The target is a pectinesterase inhibitor domain-containing protein from Brassica.

Target sequence: MALAISQAEKTAVFVDETAKKDPTLKASFTECHKAYLAVVADLKSANVKLKLSPDTAHYDVRASNDKIRRVAELVGTNSDTASTTLKEMTMQMEKLLDLAAGAADAVDDDDENIHRRV

Starting minibinder sequence: SFKKKSKKELVEAVEKGRKEFEKNINSDPSSLVKVFMKGQNVLMLMQESESLSEESKKKIDKISLKMPFALAGDKEEVLELFDEVIEVIKN

Computed backbone of the complex, before any changes:
Amino acid sequence: MALAISQAEKTAVFVDETAKKDPTLKASFTECHKAYLAVVADLKSANVKLKLSPDTAHYDVRASNDKIRRVAELVGTNSDTASTTLKEMTMQMEKLLDLAAGAADAVDDDDENIHRRV
Amino acid sequence: SFKKKSKKELVEAVEKGRKEFEKNINSDPSSLVKVFMKGQNVLMLMQESESLSEESKKKIDKISLKMPFALAGDKEEVLELFDEVIEVIKN
């Protein structure tokens, strides 16, 4: 969970600063920034809930997936380096959210092993 | 696991990412960004390292934050940032 939060926070900074610097990307990246701030909030909420109510943590992680798909739509077919970088960072976020969802399920189950996809 | 890697192994992983990035620095943006992300994943996994101090992890995290900006701007700065990470690991 901590890796996913950290990566979402870094991505939010990248998107916000890029929106400020590049007028051609400002509209799309401003909306992506809003989405990533919501992802950070959802993942921080999920991280707290893993201790108290692991099944509710799973819903917050799933809500983040919808916001991540929104980002993919917003960058669309853009081919500039910043949009391409955001797209790849967002694909990495999907992998981290899958791992976080699996970790939440493992906390509910009696399974001590977590398998990583690398 | 990545948690158990020695400092020497961590330096080798970063050097591999640096070499792959340098080899592809003139490639199309999609190919370059994919190679870049492999290096970024190495830096991310270092947050779980047992061989690095928390101070070193914080420094690496700050360097990692700069890397997408370098990629979008001056691509050769990415190589310098990888070198900075290597120096942090060695200290």

All structures and effects described here come from computation, and none has been measured by experiment.

## Mutant 1: Asp61Gly

Asp61Gly is assessed for its effect on binding, and the prediction is unfavorable. Asp61, in the binder's third helix, forms a salt bridge with target Lys10, whereas glycine makes no lasting contact. Binder Ser64 and Pro68 now engage Lys10, but apparently cannot replace the charge pair, and binder Leu71 loses target Thr85. The starting design remains the running best.

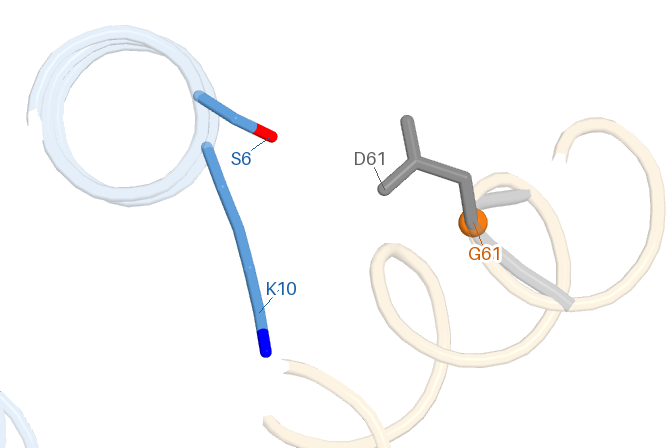
Asp61Gly beside target Ser6 and Lys10, with the old side chain in gray, the new one in orange and target residues in blue. Only one of the repeated predictions is pictured each time, with dashes for its possible hydrogen bonds; the description keeps to bonds found in a majority of the models.

## Mutant 2: Met37Tyr

Relative to the running best, Met37Tyr is predicted to strongly disfavor complex formation. Met37, in the binder's second helix, lies against target Glu88, Met89 and Gln92. With tyrosine, no reliable binding arrangement emerges. A rigid ring probably cannot follow a surface to which flexible methionine adapts.

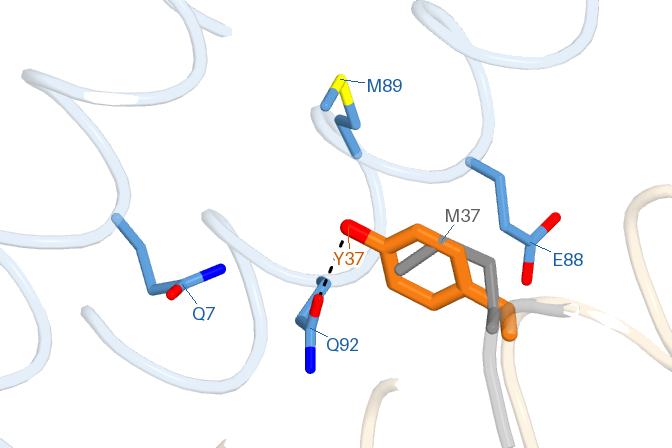
Met37Tyr with target Gln7, Glu88, Met89 and Gln92.

## Mutant 3: Leu45Ala

The Leu45Ala mutant's predicted affinity decreases. Leu45, in the second helix, has no persistent contact with the target, yet its replacement leaves the placement of the binder uncertain. The contacts do not explain this, although leucine may support the binder's own fold.

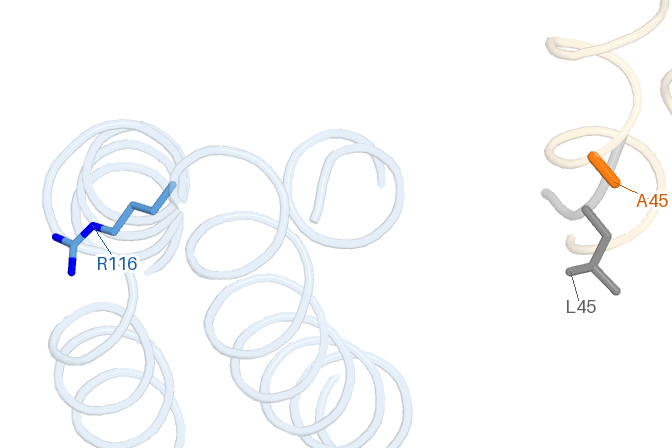
Leu45Ala with target Arg116.

## Mutant 4: Phe69Tyr

For Phe69Tyr, the computed change in binding is a decrease. Phe69, in the third helix, rests on target Val13, Phe14 and Glu17, while tyrosine touches Lys21 instead. Binder Ser64 gains a hydrogen bond to target Lys10, but the Asp61 salt bridge disappears. The added hydroxyl may draw the ring away from the nonpolar patch.

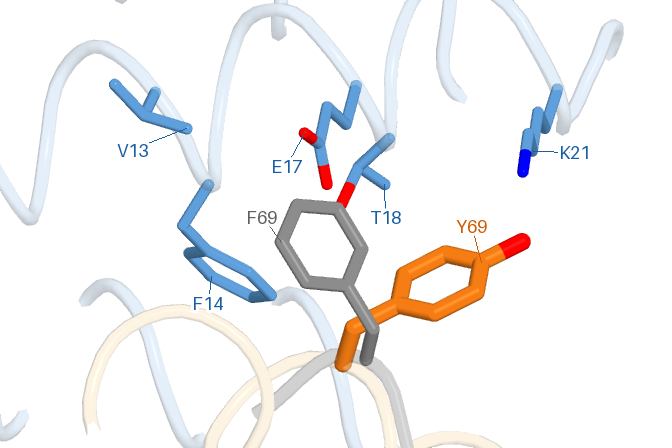
Phe69Tyr with target Val13, Phe14, Glu17, Thr18 and Lys21.

## Mutant 5: Val33His

In this binder, Val33His is expected to hinder binding severely. Val33, in the second helix, nestles against target Thr84, Thr85 and Glu88. The histidine mutant cannot be placed with confidence, suggesting that a larger, polar ring suits this site poorly.

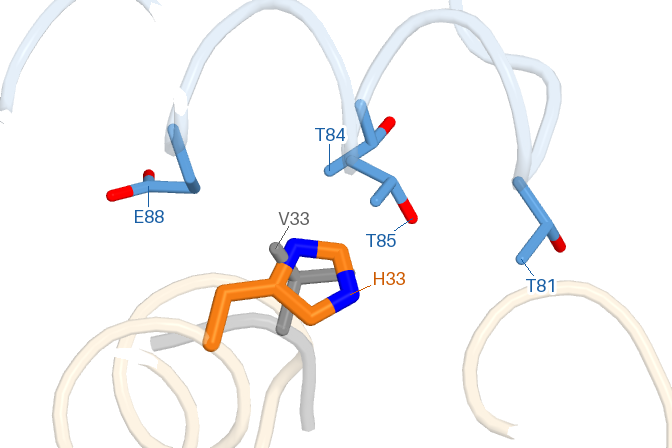
Val33His with target Thr81, Thr84, Thr85 and Glu88.

## Mutant 6: Asp61Leu

Asp61Leu is evaluated, and the computed verdict is highly unfavorable. The salt bridge to target Lys10 is gone, and the model finds no convincing complex. Leucine resembles aspartate in branching but offers nothing to the lysine's positive charge, which probably matters more here than shape.

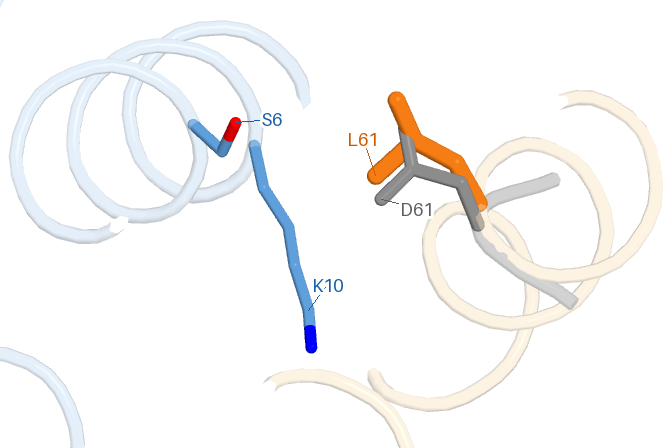
Asp61Leu with target Ser6 and Lys10.

## Mutant 7: Met44Lys

Compared with the running best, Met44Lys seems in the model to work heavily against complex formation. Met44, in the second helix, contacts target Gln7 and Leu96. Lysine is similarly long and flexible, but yields no dependable docking. A likely cause is the cost of bringing a charge against a partly nonpolar surface.

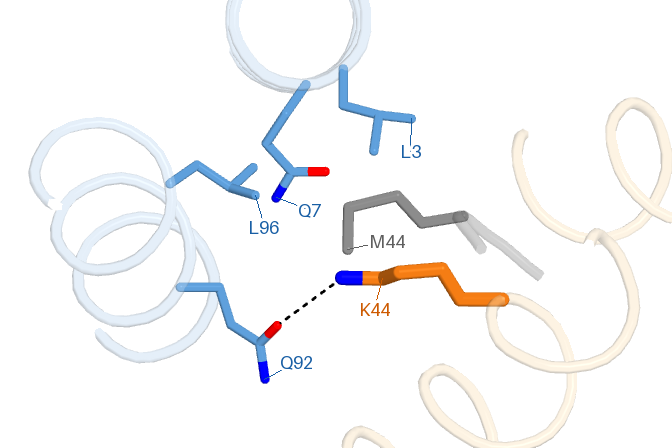
Met44Lys with target Leu3, Gln7, Gln92 and Leu96.

## Mutant 8: Gln40Tyr

The Gln40Tyr mutant's predicted affinity increases. Gln40, in the second helix, makes no stable contact, whereas tyrosine reaches target Met89, and the binder's neighboring Asn41 now packs against target Gln92. Aromatic rings pair well with methionine, so the gain plausibly comes from covering more nonpolar surface. This mutant becomes the running best, and Tyr40 is carried forward.

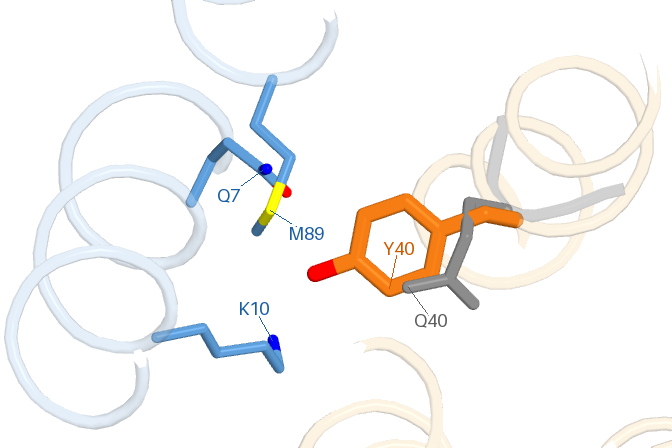
Gln40Tyr with target Gln7, Lys10 and Met89.

## Mutant 9: Met37Ala

The modelled effect of Met37Ala is a large drop in binding. In the running best, Met37 lies across target Glu88 and Met89. With alanine, the complex is poorly defined, presumably because a methyl group cannot span that surface. Shrinking this side chain thus fares as badly as making it aromatic.

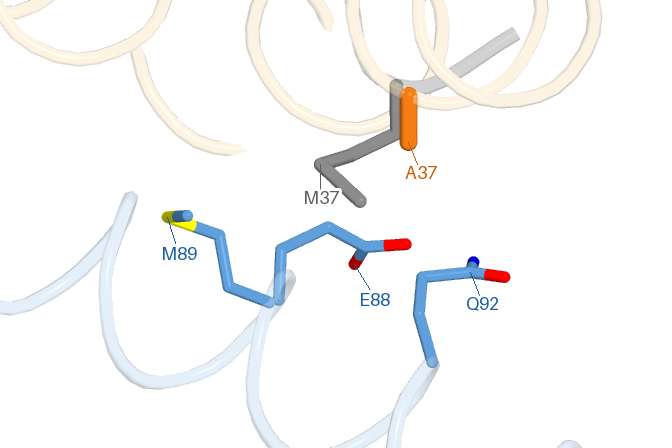
Met37Ala with target Glu88, Met89 and Gln92.

## Mutant 10: Leu65Phe

Leu65Phe is predicted to be roughly neutral for binding. Both side chains at this third-helix position lean on target Lys10 and Val13, so the site appears to accept either hydrophobic shape. New hydrogen bonds, from binder Tyr40 to target Gln7 and from binder Ser64 to target Lys10, bring no clear advantage. The running best keeps leucine.

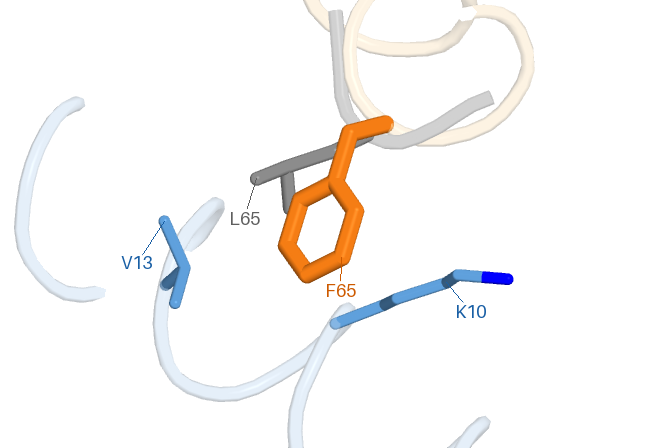
Leu65Phe with target Lys10 and Val13.

## Mutant 11: Val33Thr

When Val33Thr is assessed for binding, the prediction is unfavorable. Threonine retains valine's contacts with target Thr84 and Glu88 but loses Thr85, even as binder Tyr40 gains a hydrogen bond to target Gln7. Threonine is nearly valine's shape, with a hydroxyl in place of a methyl. Together with the histidine result, this suggests a preference for a compact, nonpolar group.

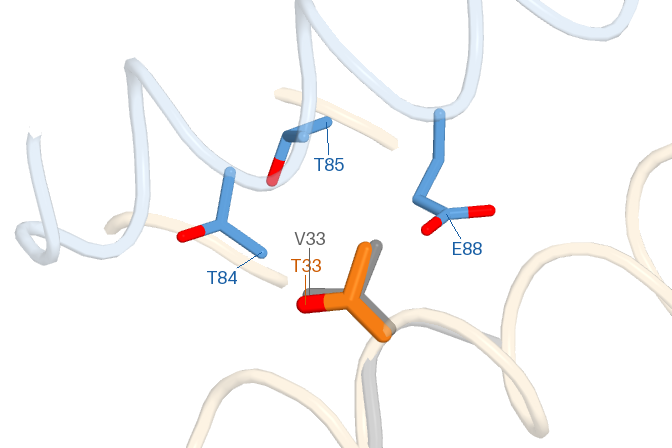
Val33Thr with target Thr84, Thr85 and Glu88.

## Mutant 12: Met37Trp

Against the running best, Met37Trp is computed to make complex formation much less favorable. Methionine's fit against target Glu88 and Met89 gives way to an uncertain binding mode. Tryptophan is hydrophobic, so that property alone seems insufficient. With tyrosine and alanine also faring badly, the site appears to need both reach and slenderness.

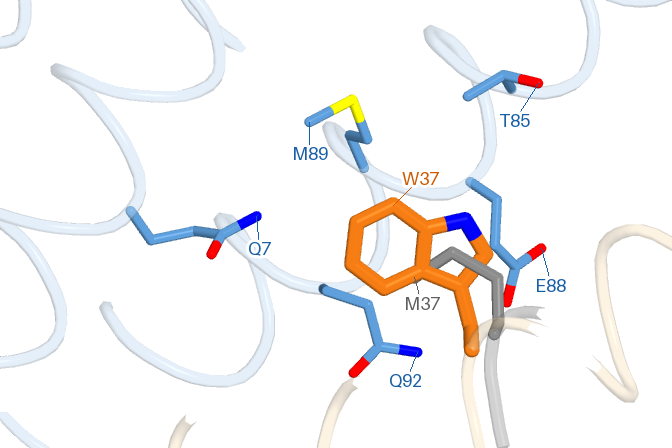
Met37Trp with target Gln7, Thr85, Glu88, Met89 and Gln92.

## Mutant 13: Asp61Thr

The Asp61Thr mutant's expected affinity falls sharply. Threonine still touches target Lys10 but cannot form a salt bridge, and binder Phe69 loses target Val13. Glycine, leucine and threonine all remove the negative charge, the likely common cause of their losses. Glycine's milder penalty may reflect the room it leaves for other residues to approach the lysine.

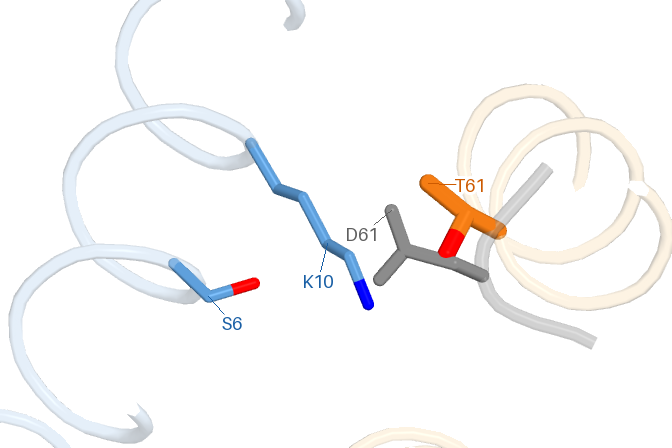
Asp61Thr with target Ser6 and Lys10.

## Mutant 14: Asn41Asp

For Asn41Asp, the predicted change in binding is downward. Aspartate sits against target Gln92 just as asparagine does, but farther along the second helix, binder Glu48 loses target Leu3. A charge with no evident partner may be costly here, although the contacts do not establish that.

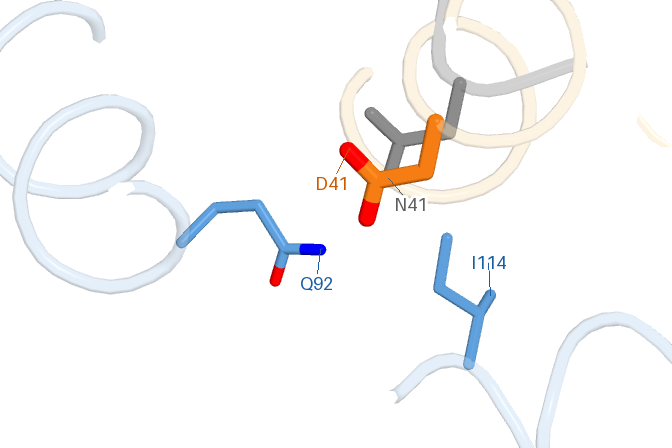
Asn41Asp with target Gln92 and Ile114.

## Mutant 15: Phe69Pro

In this binder, Phe69Pro is predicted to help binding. Proline keeps the contact with target Phe14 and gives up those with Val13 and Glu17, so broader contact cannot explain the gain. Proline rings often pack well on aromatic side chains, and the restricted backbone may also favor the bound shape. This mutant becomes the running best, carrying Tyr40 and Pro69.

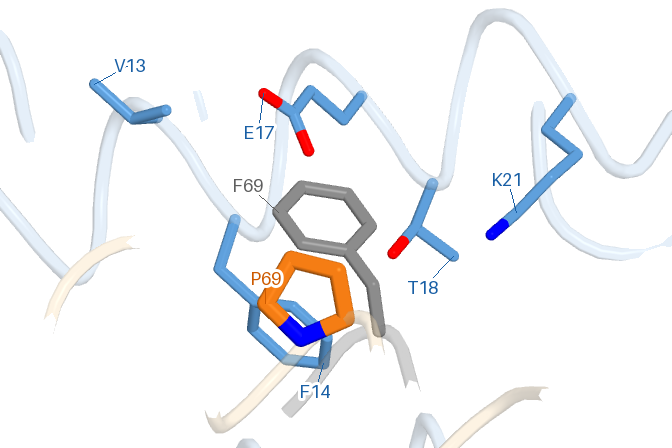
Phe69Pro with target Val13, Phe14, Glu17, Thr18 and Lys21.

## Mutant 16: Asn41Gln

Asn41Gln is evaluated for binding, and the computed result is unfavorable. Glutamine preserves the packing against target Gln92 and adds a hydrogen bond to it, so the contacts alone do not account for the decline. Alongside the aspartate result, this suggests that the position is sensitive to both length and charge.

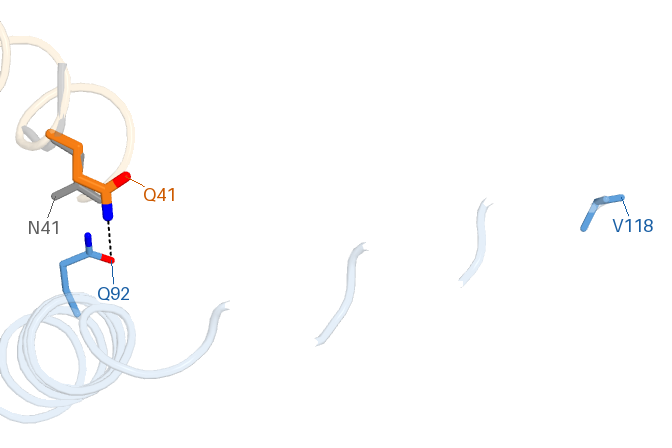
Asn41Gln with target Gln92 and Val118.

## Mutant 17: Pro69Tyr

Relative to the running best, Pro69Tyr is modelled as disfavoring complex formation. Proline's contact with target Phe14 is exchanged for packing and a hydrogen bond with Lys21. Tyrosine at this position again misses Phe14, which suggests that this nonpolar contact is worth more than a polar link to the lysine.

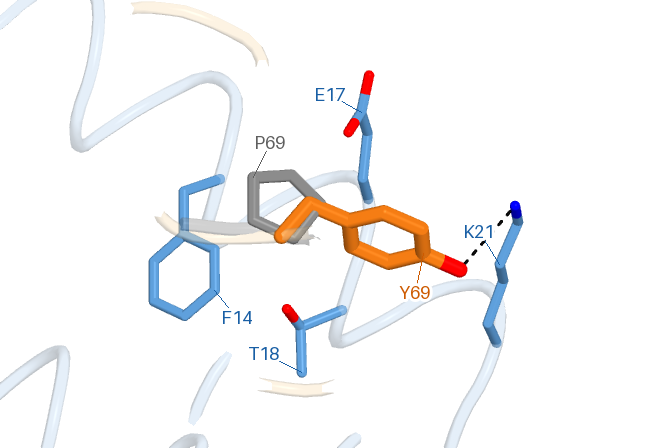
Pro69Tyr with target Phe14, Glu17, Thr18 and Lys21.

## Mutant 18: Lys3Arg

The Lys3Arg mutant's predicted affinity is essentially maintained. The position lies in a loop near the binder's amino terminus, and neither residue contacts the target consistently. The swap conserves charge and has little at the interface to alter. Lysine is retained.

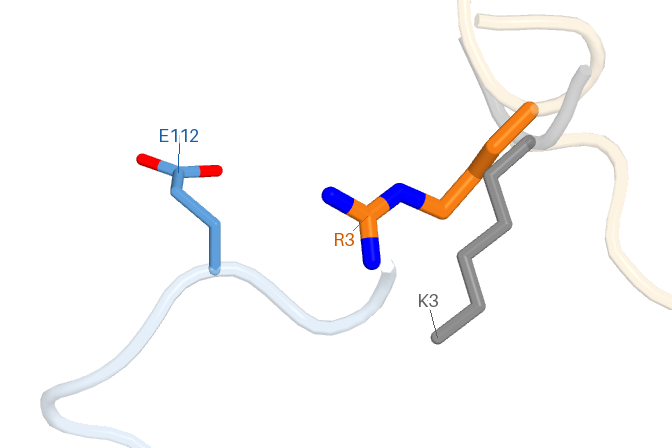
Lys3Arg with target Glu112.

## Mutant 19: Gly73Gln

Gly73Gln produces no appreciable change in computed binding. Gly73, in the third helix, has no regular target partner, while glutamine lies against target Lys21 and hydrogen-bonds to it. Such a bond may do little more than replace bonds to water. The mutation is not carried forward.

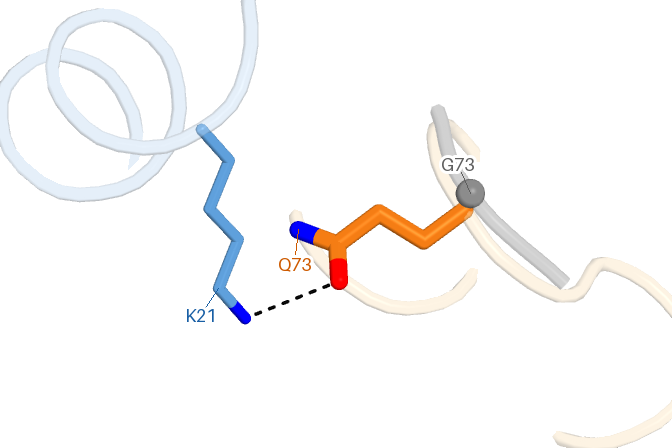
Gly73Gln with target Lys21.

## The final design

The best design overall combines Gln40Tyr and Phe69Pro. Its interface is modelled with confidence, and it is predicted to bind far better than the starting design.

Final sequence: SFKKKSKKELVEAVEKGRKEFEKNINSDPSSLVKVFMKGYNVLMLMQESESLSEESKKKIDKISLKMPPALAGDKEEVLELFDEVIEVIKN

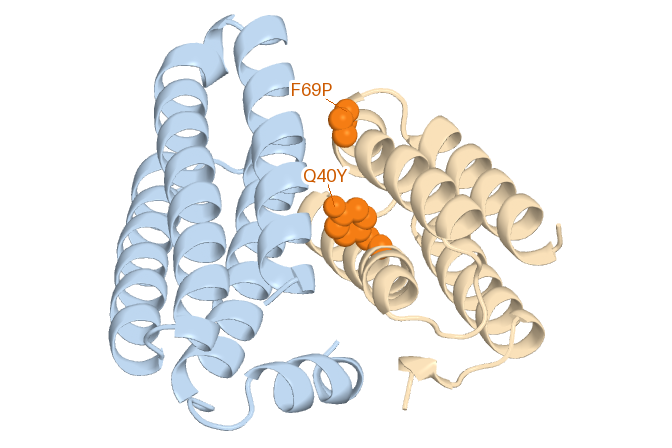
The whole final complex, with the target in pale blue, the binder in pale orange and the side chains that differ from the start as orange spheres.

The predictions favor a binder that covers the target's nonpolar surface around Met89 and Phe14 while pairing a charge with Lys10. On the binder's second helix, this means compact, nonpolar valine at 33 against target Thr84, Thr85 and Glu88, slender methionine at 37 across Glu88 and Met89, and tyrosine at 40 on Met89. Short, neutral asparagine is preferred at 41 beside Gln92, as are methionine over lysine at 44 and leucine over alanine at 45.

On the third helix, the predictions favor aspartate at 61 for target Lys10, leucine or phenylalanine at 65 against Lys10 and Val13, and proline at 69 on Phe14. Binder Pro68, Leu71 and Ala72 add nonpolar contacts, although their preferences are untested.

The changes predicted to be best avoided are polar groups at 33, aromatic rings or truncation at 37, a positive charge at 44, loss of the negative charge at 61, and tyrosine at 69. Extra hydrogen bonds to target Lys21 or Gln92 bring no predicted gain in the mutants that make them.